Side-chain edits in a minibinder against a bacterial PIN family toxin

The target was a putative bacterial toxin-antitoxin system toxin component of the PIN family.

Target sequence: MRAVLDANVFVSALLSSRGFPSKILAAWQAERFHLVISPAILEEIRRVYHYPKIARRHRWPEEKIRLFIEDLAHLAILTPGELALNVIAEDPSDNRYLECAVEGDAEYVVSGDQHLLQLATYQRIKILTPREFLEVLTRPRIL

Starting binder sequence: EESEEELEERLASMTEAEFEEYSEASLEYYLNGGDSGNEEVRGAAFLTLLLILARFRRRFRRRQ

In silico complex, binder last:
């Protein structure tokens, strides 16, 4: 199973080891799903990690942020980042998650963003909250 | 307490069973930890550990 994660999943996990974002990343590390990521999403993570308010809290030096981004790019399924969509007009930056999911053949986009969640699906891609996605990963088949 | 370098040396010597036990226990410490200090320091440490474990796990997965 392949999924795209909102950049905020990585930001939230950096700020607290407790919660759904950190549990999702632990599931990724355990290979419960394959992470699909794009250059645009990697750059967004890198940029947010450098915001003064964020950087002051995690205290990672510049080199550690760079190595973290490089590790994500090597460990995840990295997309070309060539597709452009205009599905979401209200917040065009949200289209990057759909672009990534289409390019990487992801079944899920995981986000708390209301514009994405209101779409519910795009093609065969299901848009879920972090809580809903974690439920998919842990749900036993009943019947 | 353990440096990243020391941890990586330990991981390199583990069997797959030892690695799985260590990975589960070490991440569970962070995921279920109480309010034991600065949450941001723990979050940053969690991500560091998570990526180290992810890198070392690939060594076992690539067998054919």
């Amino acid at each position: 199973m392949r999924a795209v994660l909102d950049a905020n999943v990585f930001v939230s996990a950096l700020l607290s080891s407790r919660g759904f974002p950190s549990k999702i990343l632990a599931a990724w590390q355990a290979e419960r799903f394959h992470l699909v990521i794009s250059p645009a999403i990697l750059e967004e993570i890198r940029r947010v990690y450098h915001y003064p308010k964020i950087a002051r809290r995690h205290r990672w030096p510049e080199e550690k942020i760079r190595l973290f981004i490089e590790d994500l790019a090597h460990l995840a399924i990295l997309t070309p980042g060539e597709l452009a969509l205009n599905v979401i007009a209200e917040d065009p930056s949200d289209n990057r998650y759909l672009e990534c999911a289409v390019e990487g053949d992801a079944e899920y986009v995981v986000s708390g963003d209301q514009h994405l969640l209101q779409l519910a699906t795009y093609q065969r891609i299901k848009i879920l909250t972090p809580r809903e996605f974690l439920e998919v990963l842990t749900r036993p088949r009943i019947l | 307490e353990e440096s990243e370098e020391e941890l990586e040396e330990r991981l390199a010597s583990m069997t797959e069973a030892e690695f799985e036990e260590y990975s589960e226990a070490s991440l569970e410490y962070y995921l279920n930890g109480g309010d034991s200090g600065n949450e941001e320091v723990r979050g940053a440490a969690f991500l560091t550990l998570l990526l180290i474990l992810a890198r070392f796990r690939r060594r076992f997965r690539r067998r054919q």

All structures and binding outcomes described here were predicted by computation, and none was measured.

The first design carried L47I, in the binder's third helix, where leucine lay against the target's A13, L14, W60 and F68. It was predicted to bind more weakly than its parent, the starting sequence, and was not kept. Isoleucine still reached A13, W60 and F68 but lost L14. The two side chains are equally large, so branching closer to the backbone probably fitted this hydrophobic patch less well in this parent.

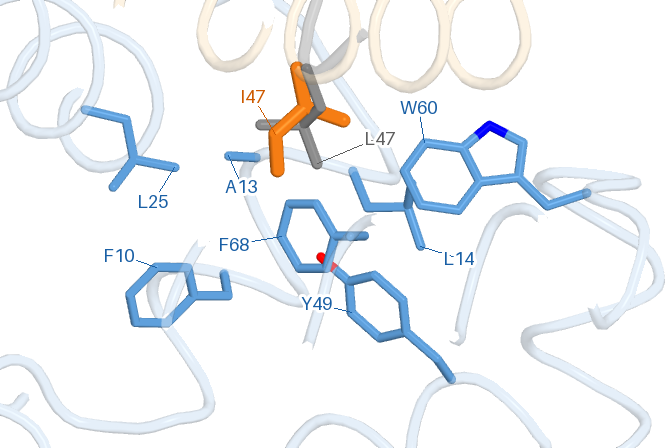
Binder edit L47I near target A13, L14, W60 and F68, with the old side chain gray, the new one orange and target residues blue. Each close-up shows one of several predicted models, with close polar atoms joined by dashes; some don't hold up in repeat predictions, and the text doesn't count them.

R57L replaced an arginine late in the same helix that hydrogen-bonded to the backbone of target Q29 and rested against Q29, A30 and E31. The modelled interaction became much weaker, and no reliable binding arrangement emerged. Leucine is shorter and has no side-chain hydrogen-bond donor, which suggested that the arginine's reach and polar tip mattered here.

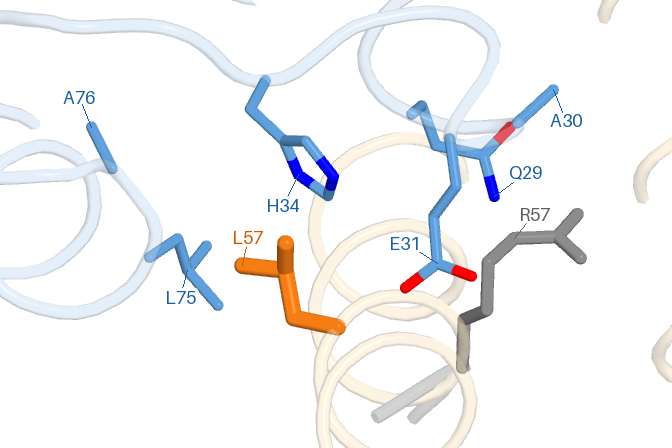
R57L overlaid on the parent's pose, with target Q29, A30 and E31.

R42E reversed a positive charge in the third helix that sat close to the target's likewise positive R18. Predicted binding was essentially unchanged, so the parent stayed. The glutamate formed a salt bridge with R18, and binder S23 gained a hydrogen bond to target Q29, while binder E40 lost contact with target L15. Turning repulsion into attraction may have counted for little because water screens exposed charges.

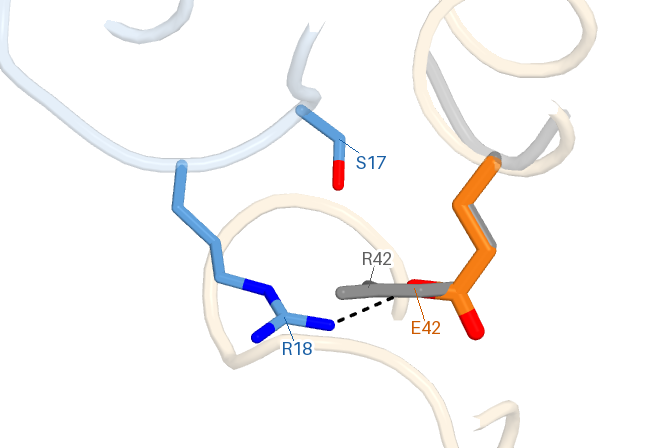
R42E beside target S17 and R18.

In the second helix, L31E altered a leucine that leaned on the target's S22 and K23. This design was predicted to bind more weakly. The glutamate only grazed its surroundings and made no salt bridge with target K23 or R18. Binder Y30 also lost its packing against target S17, although binder E39 picked up target S16. Nonpolar contact apparently served this site better than a complementary charge.

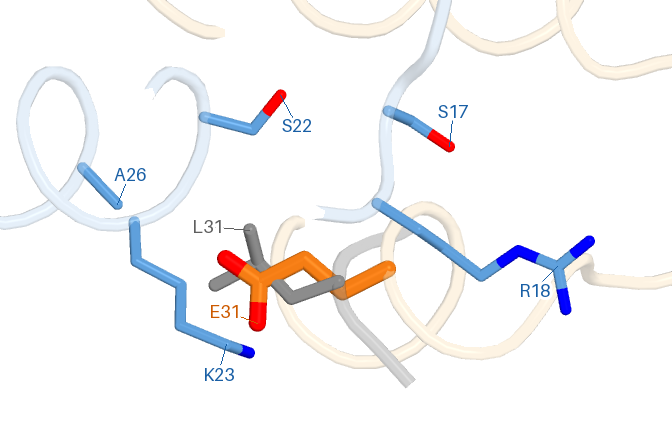
L31E among target S17, R18, S22, K23 and A26.

L51M changed a leucine in the middle of the third helix that touched target W28, F68 and D71. The modelled interaction grew stronger, and this design became the parent. Methionine kept those partners and also reached L72, while binder R55 shifted its packing from target L75 to D71. The longer, unbranched side chain probably filled the space beside the aromatic rings more completely.

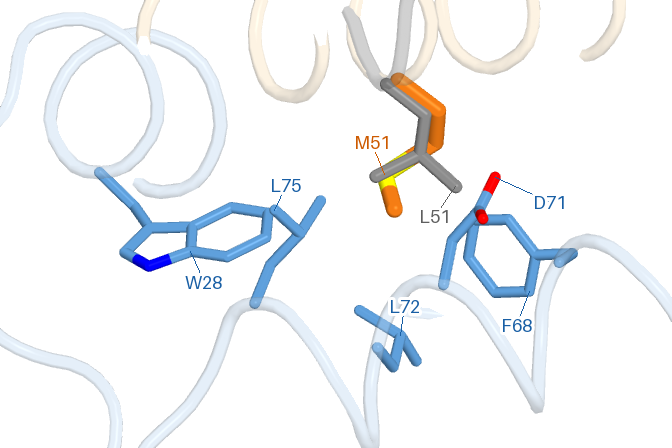
L51M with target W28, F68, D71, L72 and L75.

R57L was then made in the L51M parent, where the binder's arginine still hydrogen-bonded to the target's Q29 backbone and contacted Q29, A30 and E31. The design was predicted to bind far more weakly, again without a dependable placement on the target. Methionine at position 51 evidently did not make up for the missing arginine.

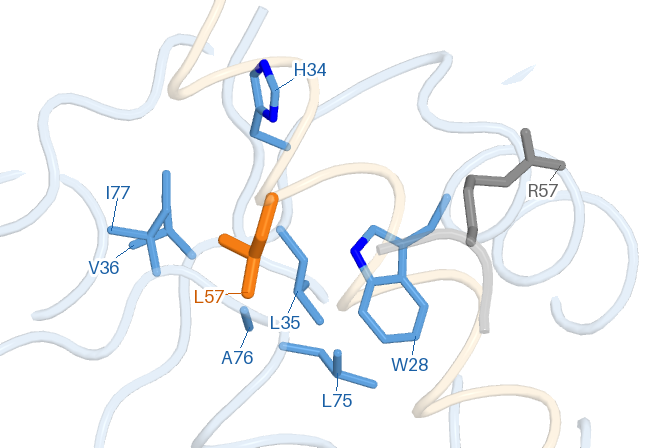
R57L superimposed on the L51M parent's pose, with target W28, H34, L75 and A76.

E39P, at the beginning of the third helix, replaced a glutamate that formed a salt bridge with target R18. The modelled interaction stayed about as strong, and the edit was not adopted. Proline merely brushed target L15, S16 and S17, while binder G33 gained a backbone hydrogen bond to R18. That bond may have offset the lost bridge, and proline is usually easy to accommodate in a helix's first turn.

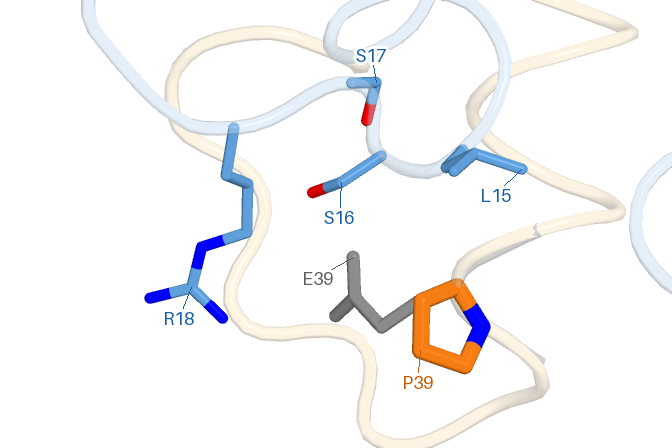
E39P next to target L15, S16, S17 and R18.

A44Y enlarged a third-helix alanine that touched target W60 and made a backbone-to-backbone hydrogen bond with target L14. Predicted binding weakened. Tyrosine lay against target H58 and retained neither earlier contact. Its ring was probably too bulky for a spot where the two chains approached so closely.

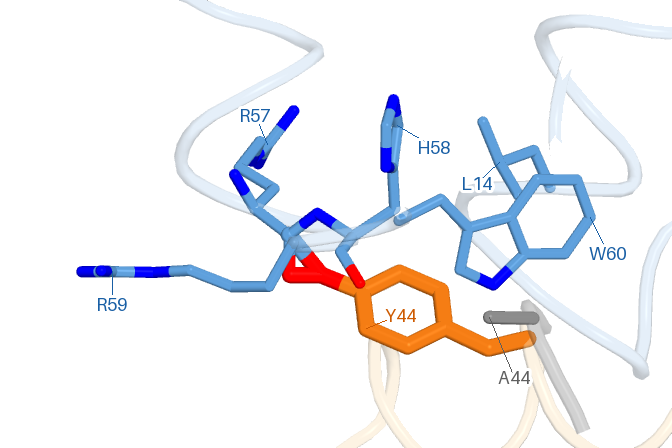
A44Y near target L14, H58 and W60.

L47D substituted aspartate for the leucine seated among target A13, L14, W60 and F68. The modelled interaction was much weaker, and the binder could not be placed with confidence. Burying a carboxylate among nonpolar groups would strip it of water without supplying a partner, a likely reason for the loss.

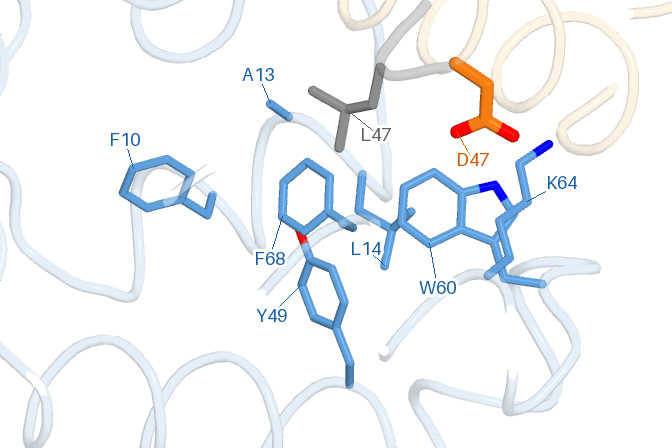
L47D laid over the parent's pose, with target A13, L14, W60 and F68.

A54S added a hydroxyl to a third-helix alanine that had only marginal contact with target Q29 and L75. The design was predicted to bind about as tightly as the parent, which was retained. Serine was similarly loose against W28, Q29 and L75, and binder L27 gained contact with Q29. The position seemed to have room for either small residue.

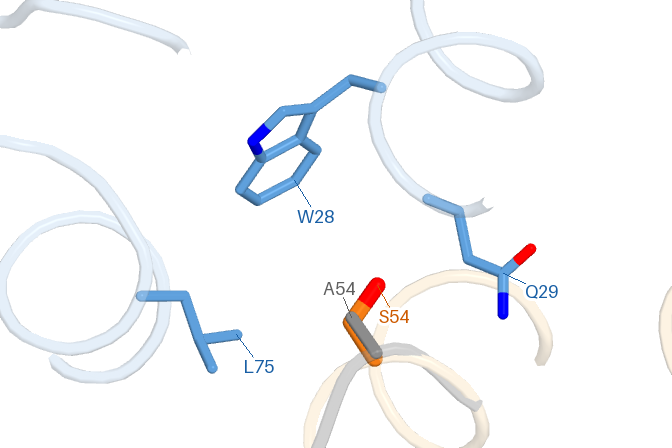
A54S with target W28, Q29 and L75.

One residue along, R55P replaced an arginine that lay against target D71 and formed a salt bridge with it. Predicted binding fell sharply, and no trustworthy complex was obtained. Proline removes the charge and also breaks backbone hydrogen bonding within a helix. Either effect could have been responsible, and this design did not separate them.

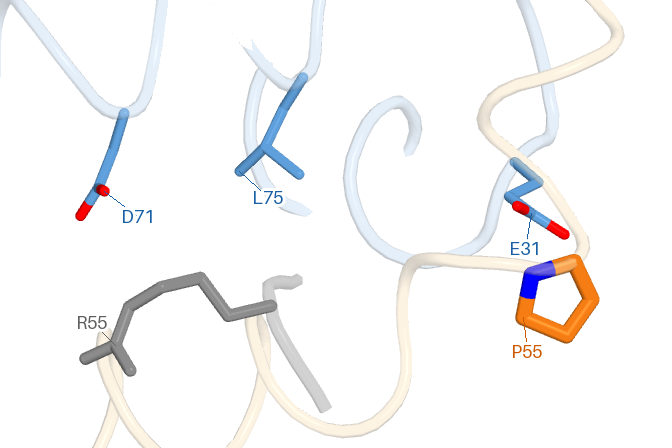
R55P mapped onto the parent's pose, with target E31, D71 and L75.

L53F put an aromatic ring in place of a third-helix leucine that contacted target Q29. The modelled interaction was little changed, and the parent stood. Phenylalanine met Q29 and gained no other partner, so its extra surface probably faced solvent.

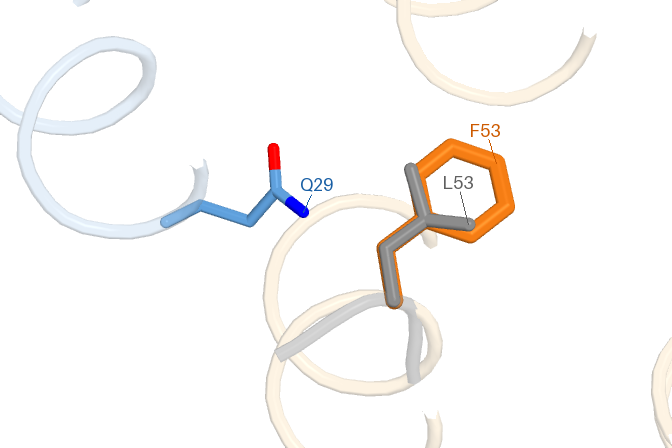
L53F beside target Q29.

In the second helix, F19Y modified a phenylalanine that just skimmed target Q29. Predicted binding remained about level, and the edit was set aside. The new hydroxyl allowed a hydrogen bond to Q29, and binder S23 and L27 also engaged that residue. However, binder A44 lost target W60 and binder R57 lost its packing on Q29, so the gains and losses may have cancelled.

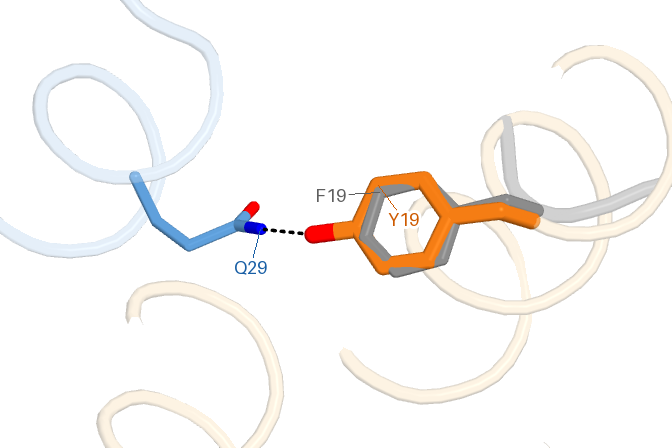
F19Y beside target Q29.

R61G removed a side chain in the binder's C-terminal tail that formed a salt bridge with target E31. The design was predicted to bind much as the parent did and was not carried forward. Glycine made no lasting contact with the target, while binder L27 gained contact with target Q29. A bridge from a presumably mobile, exposed tail appeared to add little.

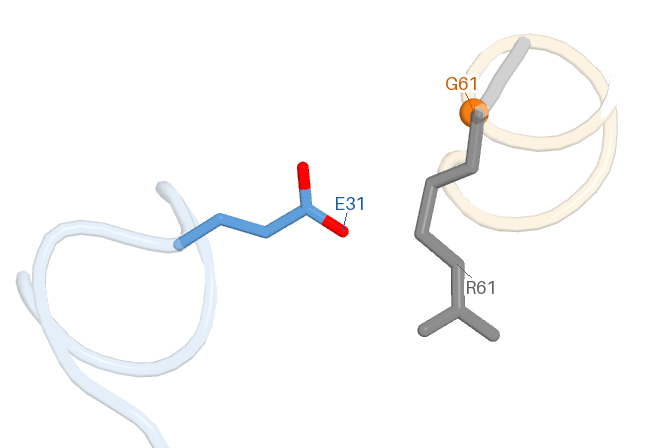
R61G near target E31.

M51E exchanged the methionine lying against target W28, F68, D71 and L72 for a glutamate of similar length. The modelled interaction became far weaker, with no well-defined bound position. The negative charge would have faced both hydrophobic side chains and the acidic D71, suggesting that length was useful here only in a nonpolar residue.

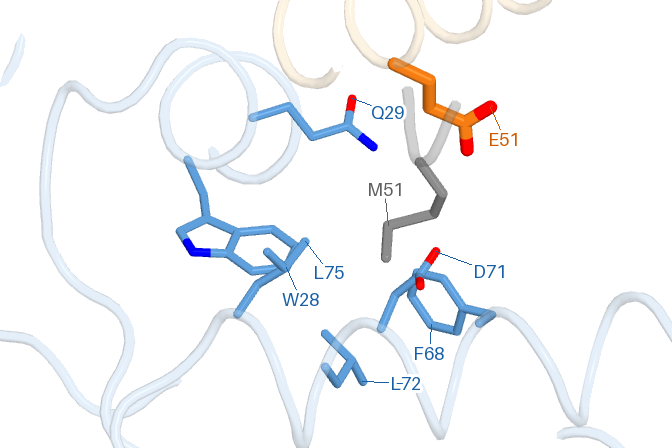
M51E overlaid on the parent's pose, with target W28, F68, D71 and L72.

L47I was next made in the L51M parent, whose leucine 47 touched target A13, L14, W60 and F68. This design was predicted to bind more tightly and became the parent. Isoleucine kept all of those partners, including L14, which it had lost in the starting background. Binder A44 gave up its backbone hydrogen bond to L14 and its contact with W60. The contacts alone did not explain the gain. Positions 47 and 51 lie one helical turn apart and both touch target F68, so methionine may have seated the helix in a way that suited isoleucine.

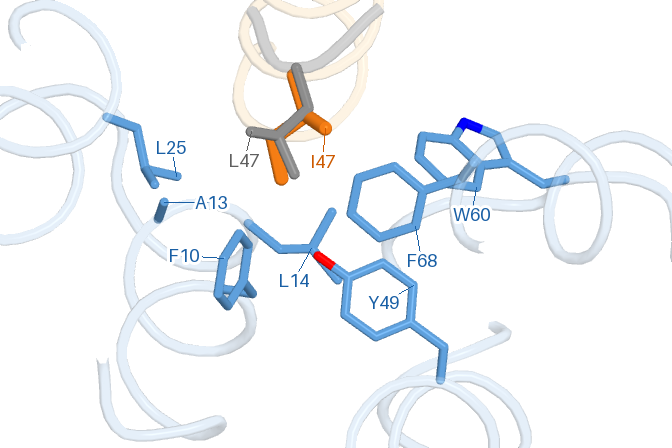
L47I in the L51M background, with target A13, L14, W60 and F68.

A44P altered the alanine that, in the L47I/L51M parent, rested against target H58. Predicted binding was weaker, and the parent was kept. Proline touched both L14 and H58, so a shortage of contacts was not the evident cause. Its ring may have crowded this close approach or distorted the helix, since it lay further in than position 39.

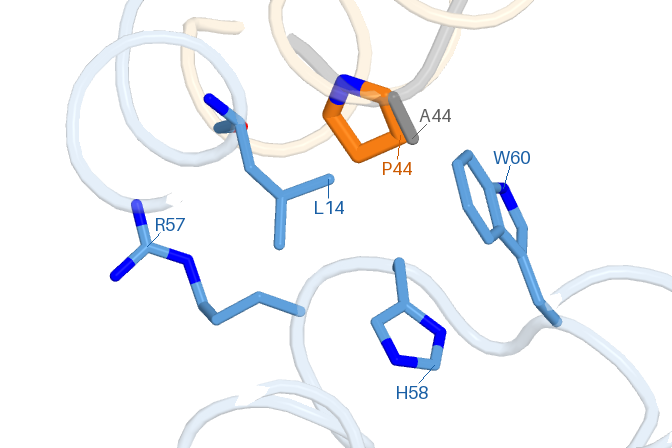
A44P with target L14, H58 and W60.

The best design overall was L47I/L51M, which had a confidently modelled interface and was predicted to bind more tightly than the starting sequence.

Its sequence was: EESEEELEERLASMTEAEFEEYSEASLEYYLNGGDSGNEEVRGAAFITLLMILARFRRRFRRRQ

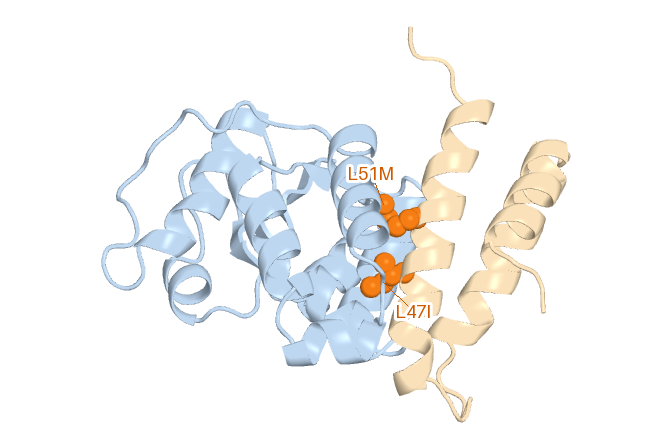
The L47I/L51M complex, with the target pale blue, the binder pale orange and the side chains that differ from the start as orange spheres.

Taken together, the predictions favored a binder whose third helix presented nonpolar side chains to the target's hydrophobic surface. Methionine suited position 51, against target W28, F68 and L72. Position 47 needed a hydrophobic residue against target A13, L14, W60 and F68, with isoleucine preferred over leucine only when M51 was present. Binder F46 and L50 flanked this core but were not varied. Around it, the predictions favored keeping binder R57 for the backbone of target Q29, binder R55 opposite target D71, a small alanine at position 44, and leucine at position 31 against target S22 and K23.

The edits to avoid, by the same predictions, were acidic residues at binder positions 31, 47 and 51, proline at 44 or 55, tyrosine at 44 and leucine at 57. Positions 19, 39, 42, 53, 54 and 61 tolerated the substitutions tried, and making or breaking salt bridges to target R18 or E31 did little to predicted binding.